# Reviewing edits to a minibinder against a Bacteroidota nuclear pore complex subunit

A lysine on one of the target's helices is the most distinctive residue of this site, with a hydrocarbon stem to pack against and a charged tip to pair with. The target is a protein annotated as a nuclear pore complex subunit from a Bacteroidota bacterium, possibly a single domain of it, and the binder has 92 residues. All structures here are models, so every effect on binding is a prediction.

Target sequence: MDNLIIESTVKTPEVKLNSNGFLEISGKSIPENSIAFYQPLYAWLDNYATNPAAKTELKISLEYFNTSSSKCLLDVLRKLDVLNKSGKSSVSVTWYYEDGDDDMLEAGDDYKSLVPLPFSFMKV

Starting binder: STRAELRYTLALLRELAAAGARRPPHLVTLFIFEALDDVRKAREAAAAGEEVDEDDNPAKFPPEIEELFALIRHFFTEEEYDFFKSVYEAHQ

Structure prediction before any mutation:
């Protein structure tokens, strides 16, 4: 299957979803229509889950995101939780946050409590 | 739609309750506030005479709104429940 590559803008993150299992979402996520922006990610993940890599590693490095993006991101994580529970791939998440960004660290902890995926936290 | 976003938050709260969570994460509290604010705005739009789809008219989904407050009462103190209620009733 093809990789999903979306270039970042001032309002939308860079997205790199690679069929080899390396997934990345980075930058700022304040799209005018979060559902429309994240729809290609959902479609890609649904297809990827049919024949995934043995390991799937998601890097999340967001400087900022709005509430509508936060719901979309939870849905990304929920699709990965389904994949992990299927046994087809071992899924892990690395949540990056800037030193002193207590709000971003708290957000990562909240996602960890909402999905039973392994989370690692990386201060940058 | 307003109703679909409310149902999303309800489903998440039902899952947390079924899992035995004592309190939702802070992120979910923000989802609750946004759902209440969306319902309030949709109610104001309907009262201003705008034609809205059934799923954007809160008068058409009282059971979902009632369930939201039941779940809020389950997770939060009486004082916190009253605060959520005040957000829903803002601009009275």
């Amino acid at each position: 299957m093809d990789n999903l590559i979306i270039e970042s803008t001032v309002k939308t993150p860079e997205v790199k979803l690679n069929s080899n299992g390396f997934l990345e979402i980075s930058g700022k996520s304040i799209p005018e229509n979060s559902i429309a922006f994240y729809q290609p990610l959902y479609a890609w993940l649904d297809n990827y889950a049919t024949n995934p890599a043995a390991k799937t590693e998601l890097k999340i490095s967001l400087e900022y995101f709005n509430t509508s993006s936060s719901k979309c991101l939870l849905d990304v994580l929920r699709k990965l939780d389904v994949l992990n529970k299927s046994g087809k791939s071992s899924v892990s998440v690395t949540w990056y946050y800037e030193d002193g960004d207590d709000d971003m660290l708290e957000a990562g902890d909240d996602y960890k409590s909402l999905v039973p995926l392994p989370f690692s936290f990386m201060k940058v | 739609s307003t109703r679909a976003e409310l149902r999303y938050t309800l489903a998440l709260l039902r899952e947390l309750a079924a899992a035995g969570a004592r309190r939702p994460p802070h992120l979910v509290t923000l989802f609750i506030f946004e759902a209440l604010d969306d319902v309030r705005k949709a109610r104001e739009a309907a009262a201003a005479g705008e034609e809205v789809d059934e799923d954007d008219n809160p008068a058409k989904f009282p059971p979902e709104i009632e369930e939201l407050f039941a779940l809020i009462r389950h997770f939060f103190t009486e004082e916190e429940y009253d605060f959520f209620k005040s957000v829903y009733e803002a601009h009275q």

That lysine is K71. From the binder's first helix, E5 pairs with it, Y8 lies against it and target D75, and E15 pairs with target R78. From the second helix, F31 and E34 contact target T67 and K71. Binder residues 25 to 28, where a loop enters that helix, cover target E106, D110, Y111 and L114.

## F31W

With F31W, in the binder's second helix, the modelled interaction gets stronger. Tryptophan keeps the phenylalanine's packing on target T67, S70 and K71, extends to L74 and hydrogen-bonds to S70. Its larger ring and NH donor plausibly suit this partly polar surface. This variant becomes the running best.

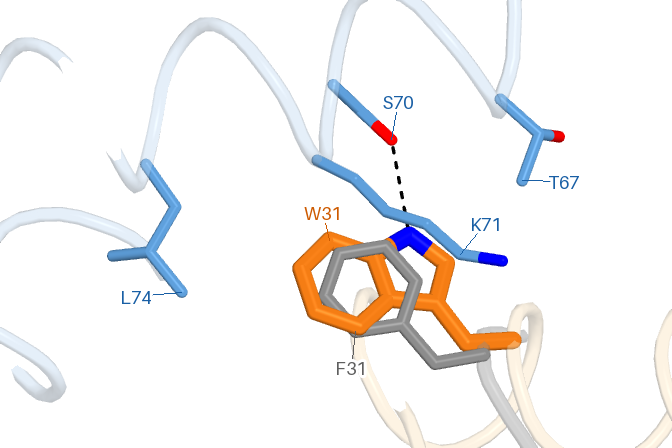
F31W beside target T67, S70, K71 and L74, with the old side chain gray, the new one orange and target residues blue. Dashes in these pictures mark polar contacts in a single prediction; some don't hold up in repeat predictions, and the text doesn't count them.

## E5L

Placing E5L in the first helix weakens the modelled interaction. The salt bridge to target K71 disappears, and leucine finds no lasting contact in exchange, which probably explains the loss. E5 stays.

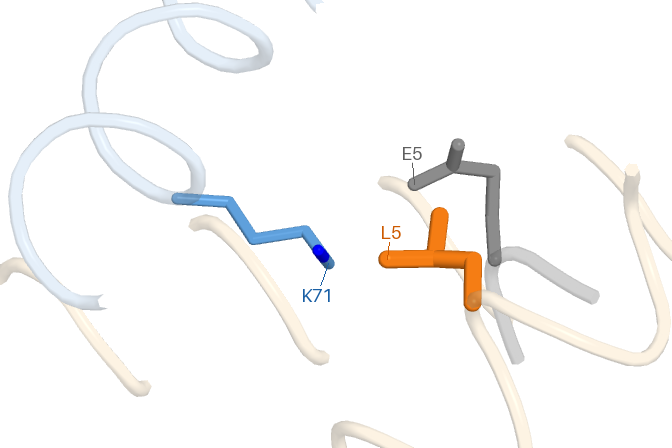
E5L near target K71.

## L27I

L27I, near the start of the second helix, leaves the modelled interface about level. Isoleucine preserves the backbone hydrogen bond to target D110 and the packing on D110 and Y111. It also reaches F65 and S70, to no evident benefit, so L27 remains.

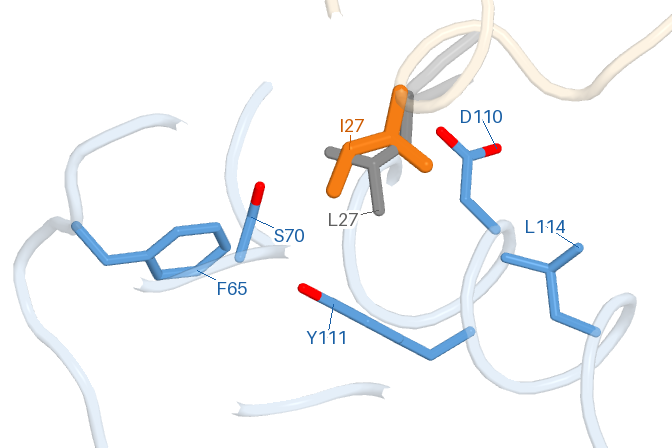
L27I among target F65, S70, D110, Y111 and L114.

## L27P, V28I and E34D

The modelled interface deteriorates sharply under L27P, V28I and E34D, all in the second helix. The binder adopts a different pose, with I28 off target L114 and D34 trading T67 for a salt bridge to R78. P27 loses Y111 and the backbone hydrogen bond to D110. Proline has no backbone NH to donate, making it a likely but unisolated cause. None is kept.

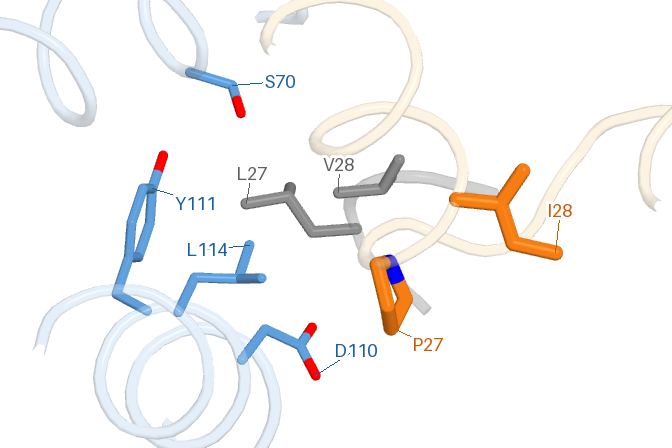
L27P and V28I with target S70, D110, Y111 and L114.

## L12I, L16F and E34D

Combining first-helix edits L12I and L16F with E34D gives a weaker modelled interaction. I12 still only grazes the target, F16 packs on target L114, and D34 swaps a hydrogen bond to T67 for a salt bridge to K71. Meanwhile, binder H26 loses its backbone bond to D110 and V28 leaves L114, which may outweigh the gains. The set is dropped.

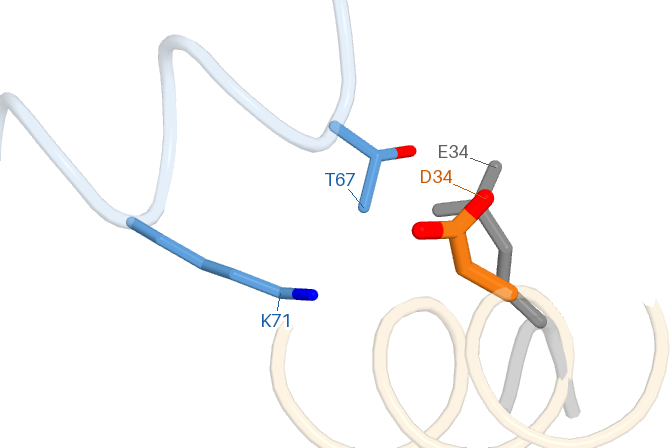
E34D beside target T67 and K71.

## Y8T, E15D and E34Q

With Y8T, E15D and E34Q, the modelled interaction becomes much weaker. Threonine only brushes target K71, giving up the tyrosine's packing and hydrogen bonds at K71 and D75. D15 loses the salt bridge to R78, and Q34 rests on T67 without hydrogen-bonding. The shortened first-helix side chains probably lack reach, and all three edits are discarded.

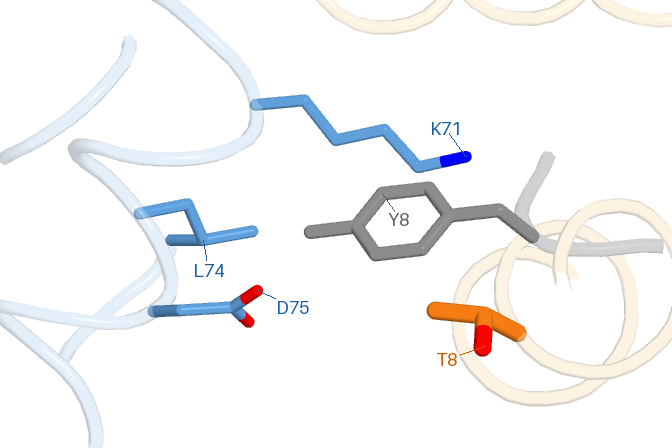
Y8T near target K71, L74 and D75.

## L16Y

L16Y makes the modelled interface deteriorate severely. Leucine only skims target L114, and with tyrosine the binder cannot be placed with confidence. A bulky ring may fit poorly here, but there are no reliable contacts to show why. L16 is retained.

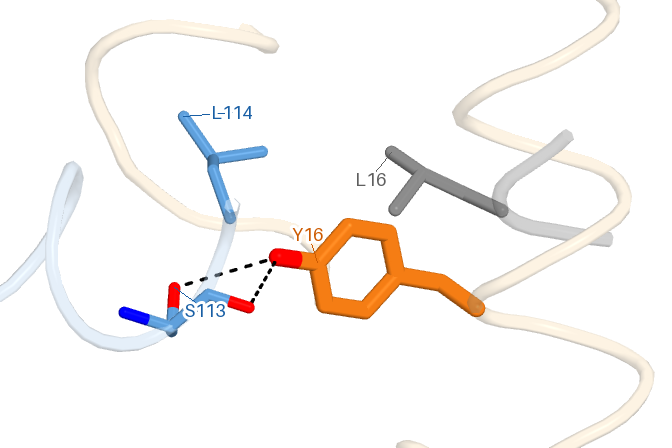
L16Y with target S113 and L114.

## E15M, H26N and L27I

Together, E15M, H26N and L27I weaken the modelled interaction. Methionine cannot form the salt bridge with target R78. N26 hydrogen-bonds to E106 but loses the histidine's packing there and its backbone bond to D110. Since I27 repeats the contacts it made as a neutral single edit, suspicion falls on the other two. The running best stands.

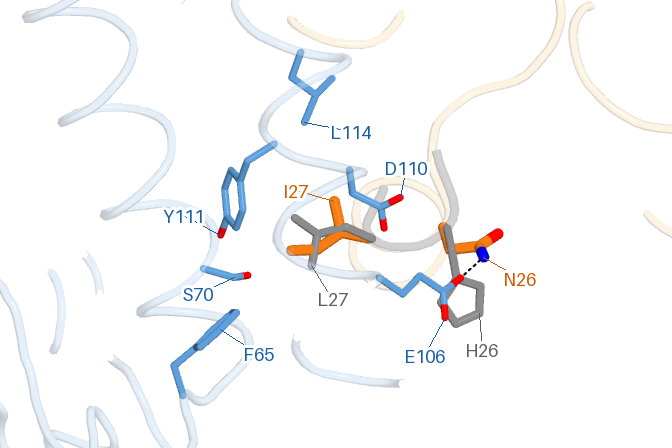
L27I and H26N with target F65, S70, E106, D110, Y111 and L114.

## E5T, L27I and V28M

The modelled interface deteriorates with E5T, L27I and V28M. I27 and M28 preserve their predecessors' contacts, and binder L12 and W31 gain packing on target L74 and L114, respectively. T5, however, gives up the salt bridge to K71, the likeliest cost given the E5L result. Nothing carries forward.

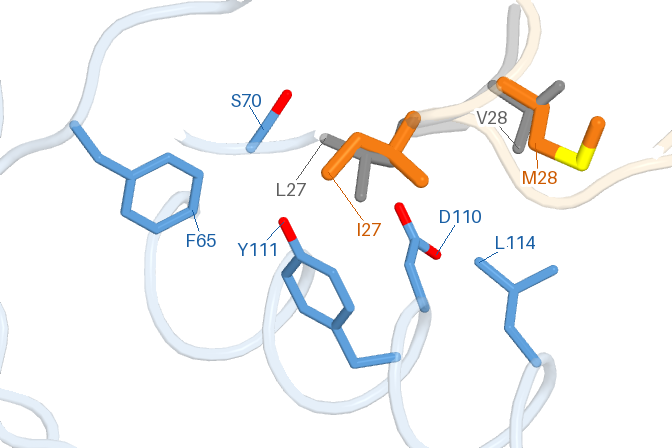
L27I and V28M among target F65, S70, D110, Y111 and L114.

## E5D, V28I and E34R

Little changes in the modelled interaction with E5D, V28I and E34R. D5 maintains the salt bridge to target K71, and R34 packs on T67 without the hydrogen bond. I28 loosens from L114, and binder H26 loses its backbone bond to D110. Tolerance of a charge reversal suggests that position 34 need not be acidic. The edits are not adopted.

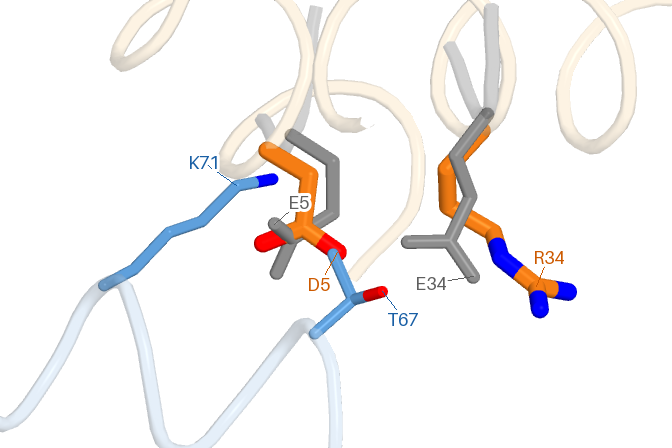
E34R and E5D beside target T67 and K71.

## L12I and L27F

Pairing L12I with L27F leaves the modelled interface much as it was. I12 remains marginal at target L74 and R78. F27 keeps the leucine's contacts and adds L114, while binder V28 loses that same partner, so the exchange may simply cancel out. Both leucines stay.

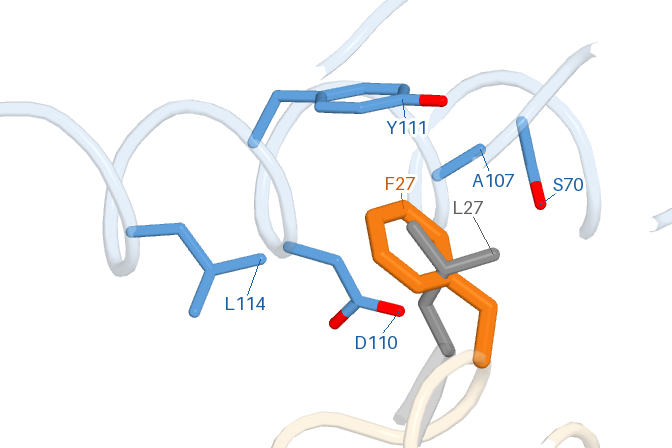
L27F among target S70, A107, D110, Y111 and L114.

## L12T

The modelled interface improves with L12T. Threonine itself makes only slight contact with target R78, but binder Y8 gains a hydrogen bond to R78 and L16 now packs on L114. A smaller, polar side chain may let the first helix settle better beside the arginine. T12 joins the running best.

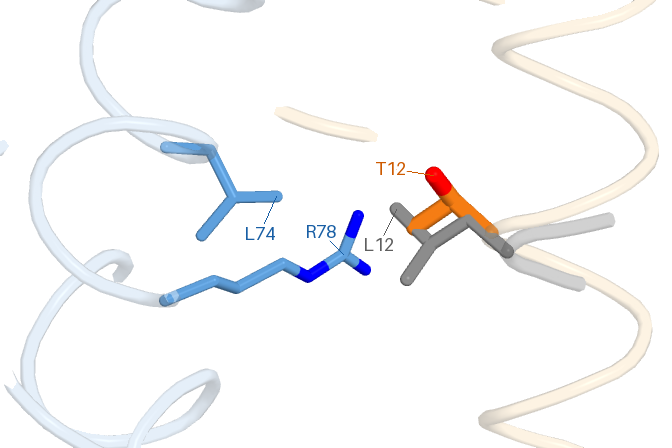
L12T near target L74 and R78.

## Y8F and W31F

Y8F with W31F yields a weaker modelled interaction. Both rings still pack on the target, but F8 loses the hydrogen bonds to the K71 backbone, D75 and R78, and F31 loses the one to S70. In this pose the polar groups appear to matter, although their separate shares are unknown. Neither edit is kept.

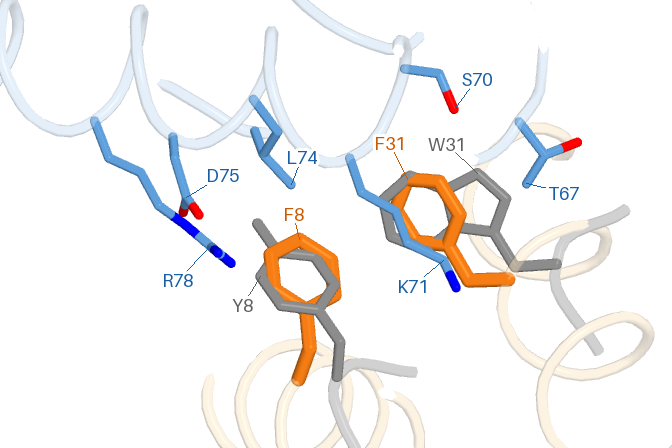
Y8F and W31F with target T67, S70, K71, L74, D75 and R78.

## Y8M and A35D

Introducing Y8M and the second-helix edit A35D strengthens the modelled interaction. The pose shifts, and M8 exchanges the tyrosine's hydrogen bonds for packing on target I35, K71 and C72. Binder D35 forms a salt bridge to K71, where alanine had no stable contact. Flexible nonpolar packing and a new charge pair may together repay the lost bonds. Both enter the running best.

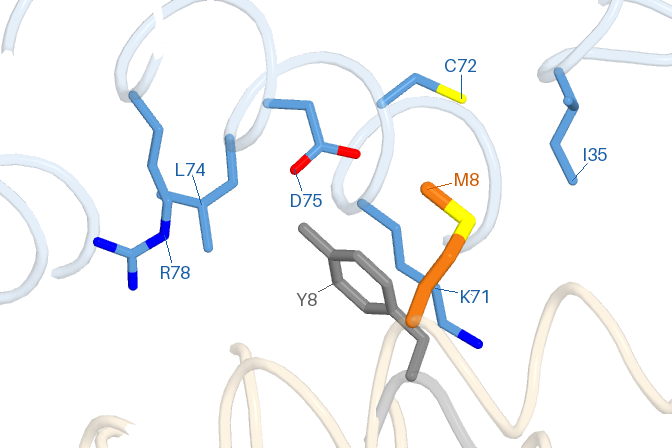
Y8M among target I35, K71, C72, L74, D75 and R78.

## E5Q and V28I

After E5Q and V28I, the modelled interaction is essentially unchanged. Q5 keeps the packing on target S68 and the backbone hydrogen bond to K71, while a hydrogen bond replaces the salt bridge and the bond to S68 disappears. I28 only grazes L114. The charge at position 5 seems dispensable now, perhaps because binder D35 pairs with K71. The running best holds.

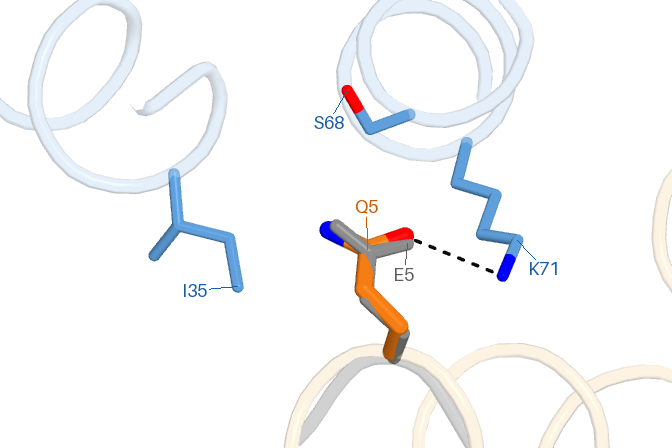
E5Q beside target I35, S68 and K71.

## E5L, E34Q and K85A

With E5L, E34Q and K85A, the modelled interaction gets stronger. L5 loses the salt bridge to target K71 and the hydrogen bond to S68, but packs on I35 and S68 and keeps the backbone bond to K71. Q34 retains only packing on T67, and position 85, in the fourth helix, has no steady contact before or after. The shifted pose may give leucine a surface it previously lacked, though no edit can be credited alone. All three are kept.

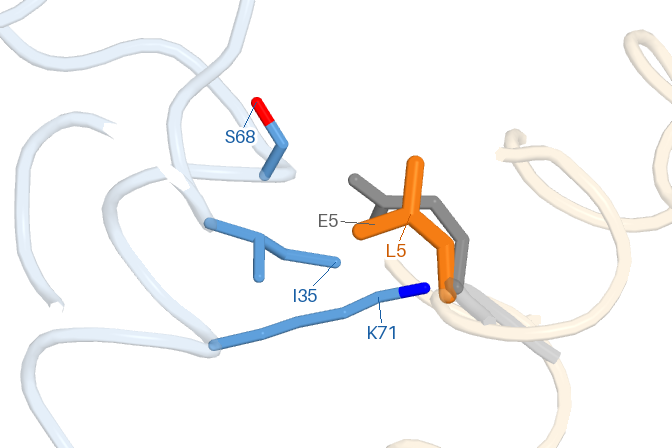
E5L beside target I35, S68 and K71.

## The resulting design

The overall best carries E5L, Y8M, L12T, F31W, E34Q, A35D and K85A. Its modelled interface is confident and greatly improved over the start.

Final binder: STRALLRMTLATLRELAAAGARRPPHLVTLWIFQDLDDVRKAREAAAAGEEVDEDDNPAKFPPEIEELFALIRHFFTEEEYDFFASVYEAHQ

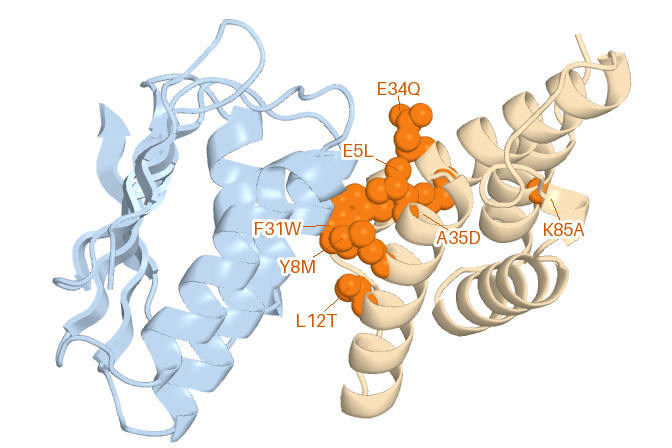
The final complex, with the target pale blue, the binder pale orange and side chains that differ from the start as orange spheres.

## What this target wants

Around target K71, the predictions favor packing together with an acidic partner. Tryptophan at binder position 31 covers the lysine and bonds to S70, while D35 supplies the charge. With that aspartate and the shifted pose, nonpolar L5 and M8 fit against target I35. Position 34 appears permissive.

At target R78, the models favor a long acidic side chain at binder position 15 and a small polar one at 12, where threonine ends up hydrogen-bonding to the arginine. Target D110 receives backbone hydrogen bonds from binder H26 and L27. Position 27 accepts several hydrophobic side chains against Y111, while L16, P25 and V28 cover L114.

The predictions argue against tyrosine at binder position 16 and against removing the acid at 5 before the pose and K71's other partners can compensate. On evidence from combined edits only, they also discourage proline at 27, threonine or phenylalanine at 8, and shortening or neutralizing E15.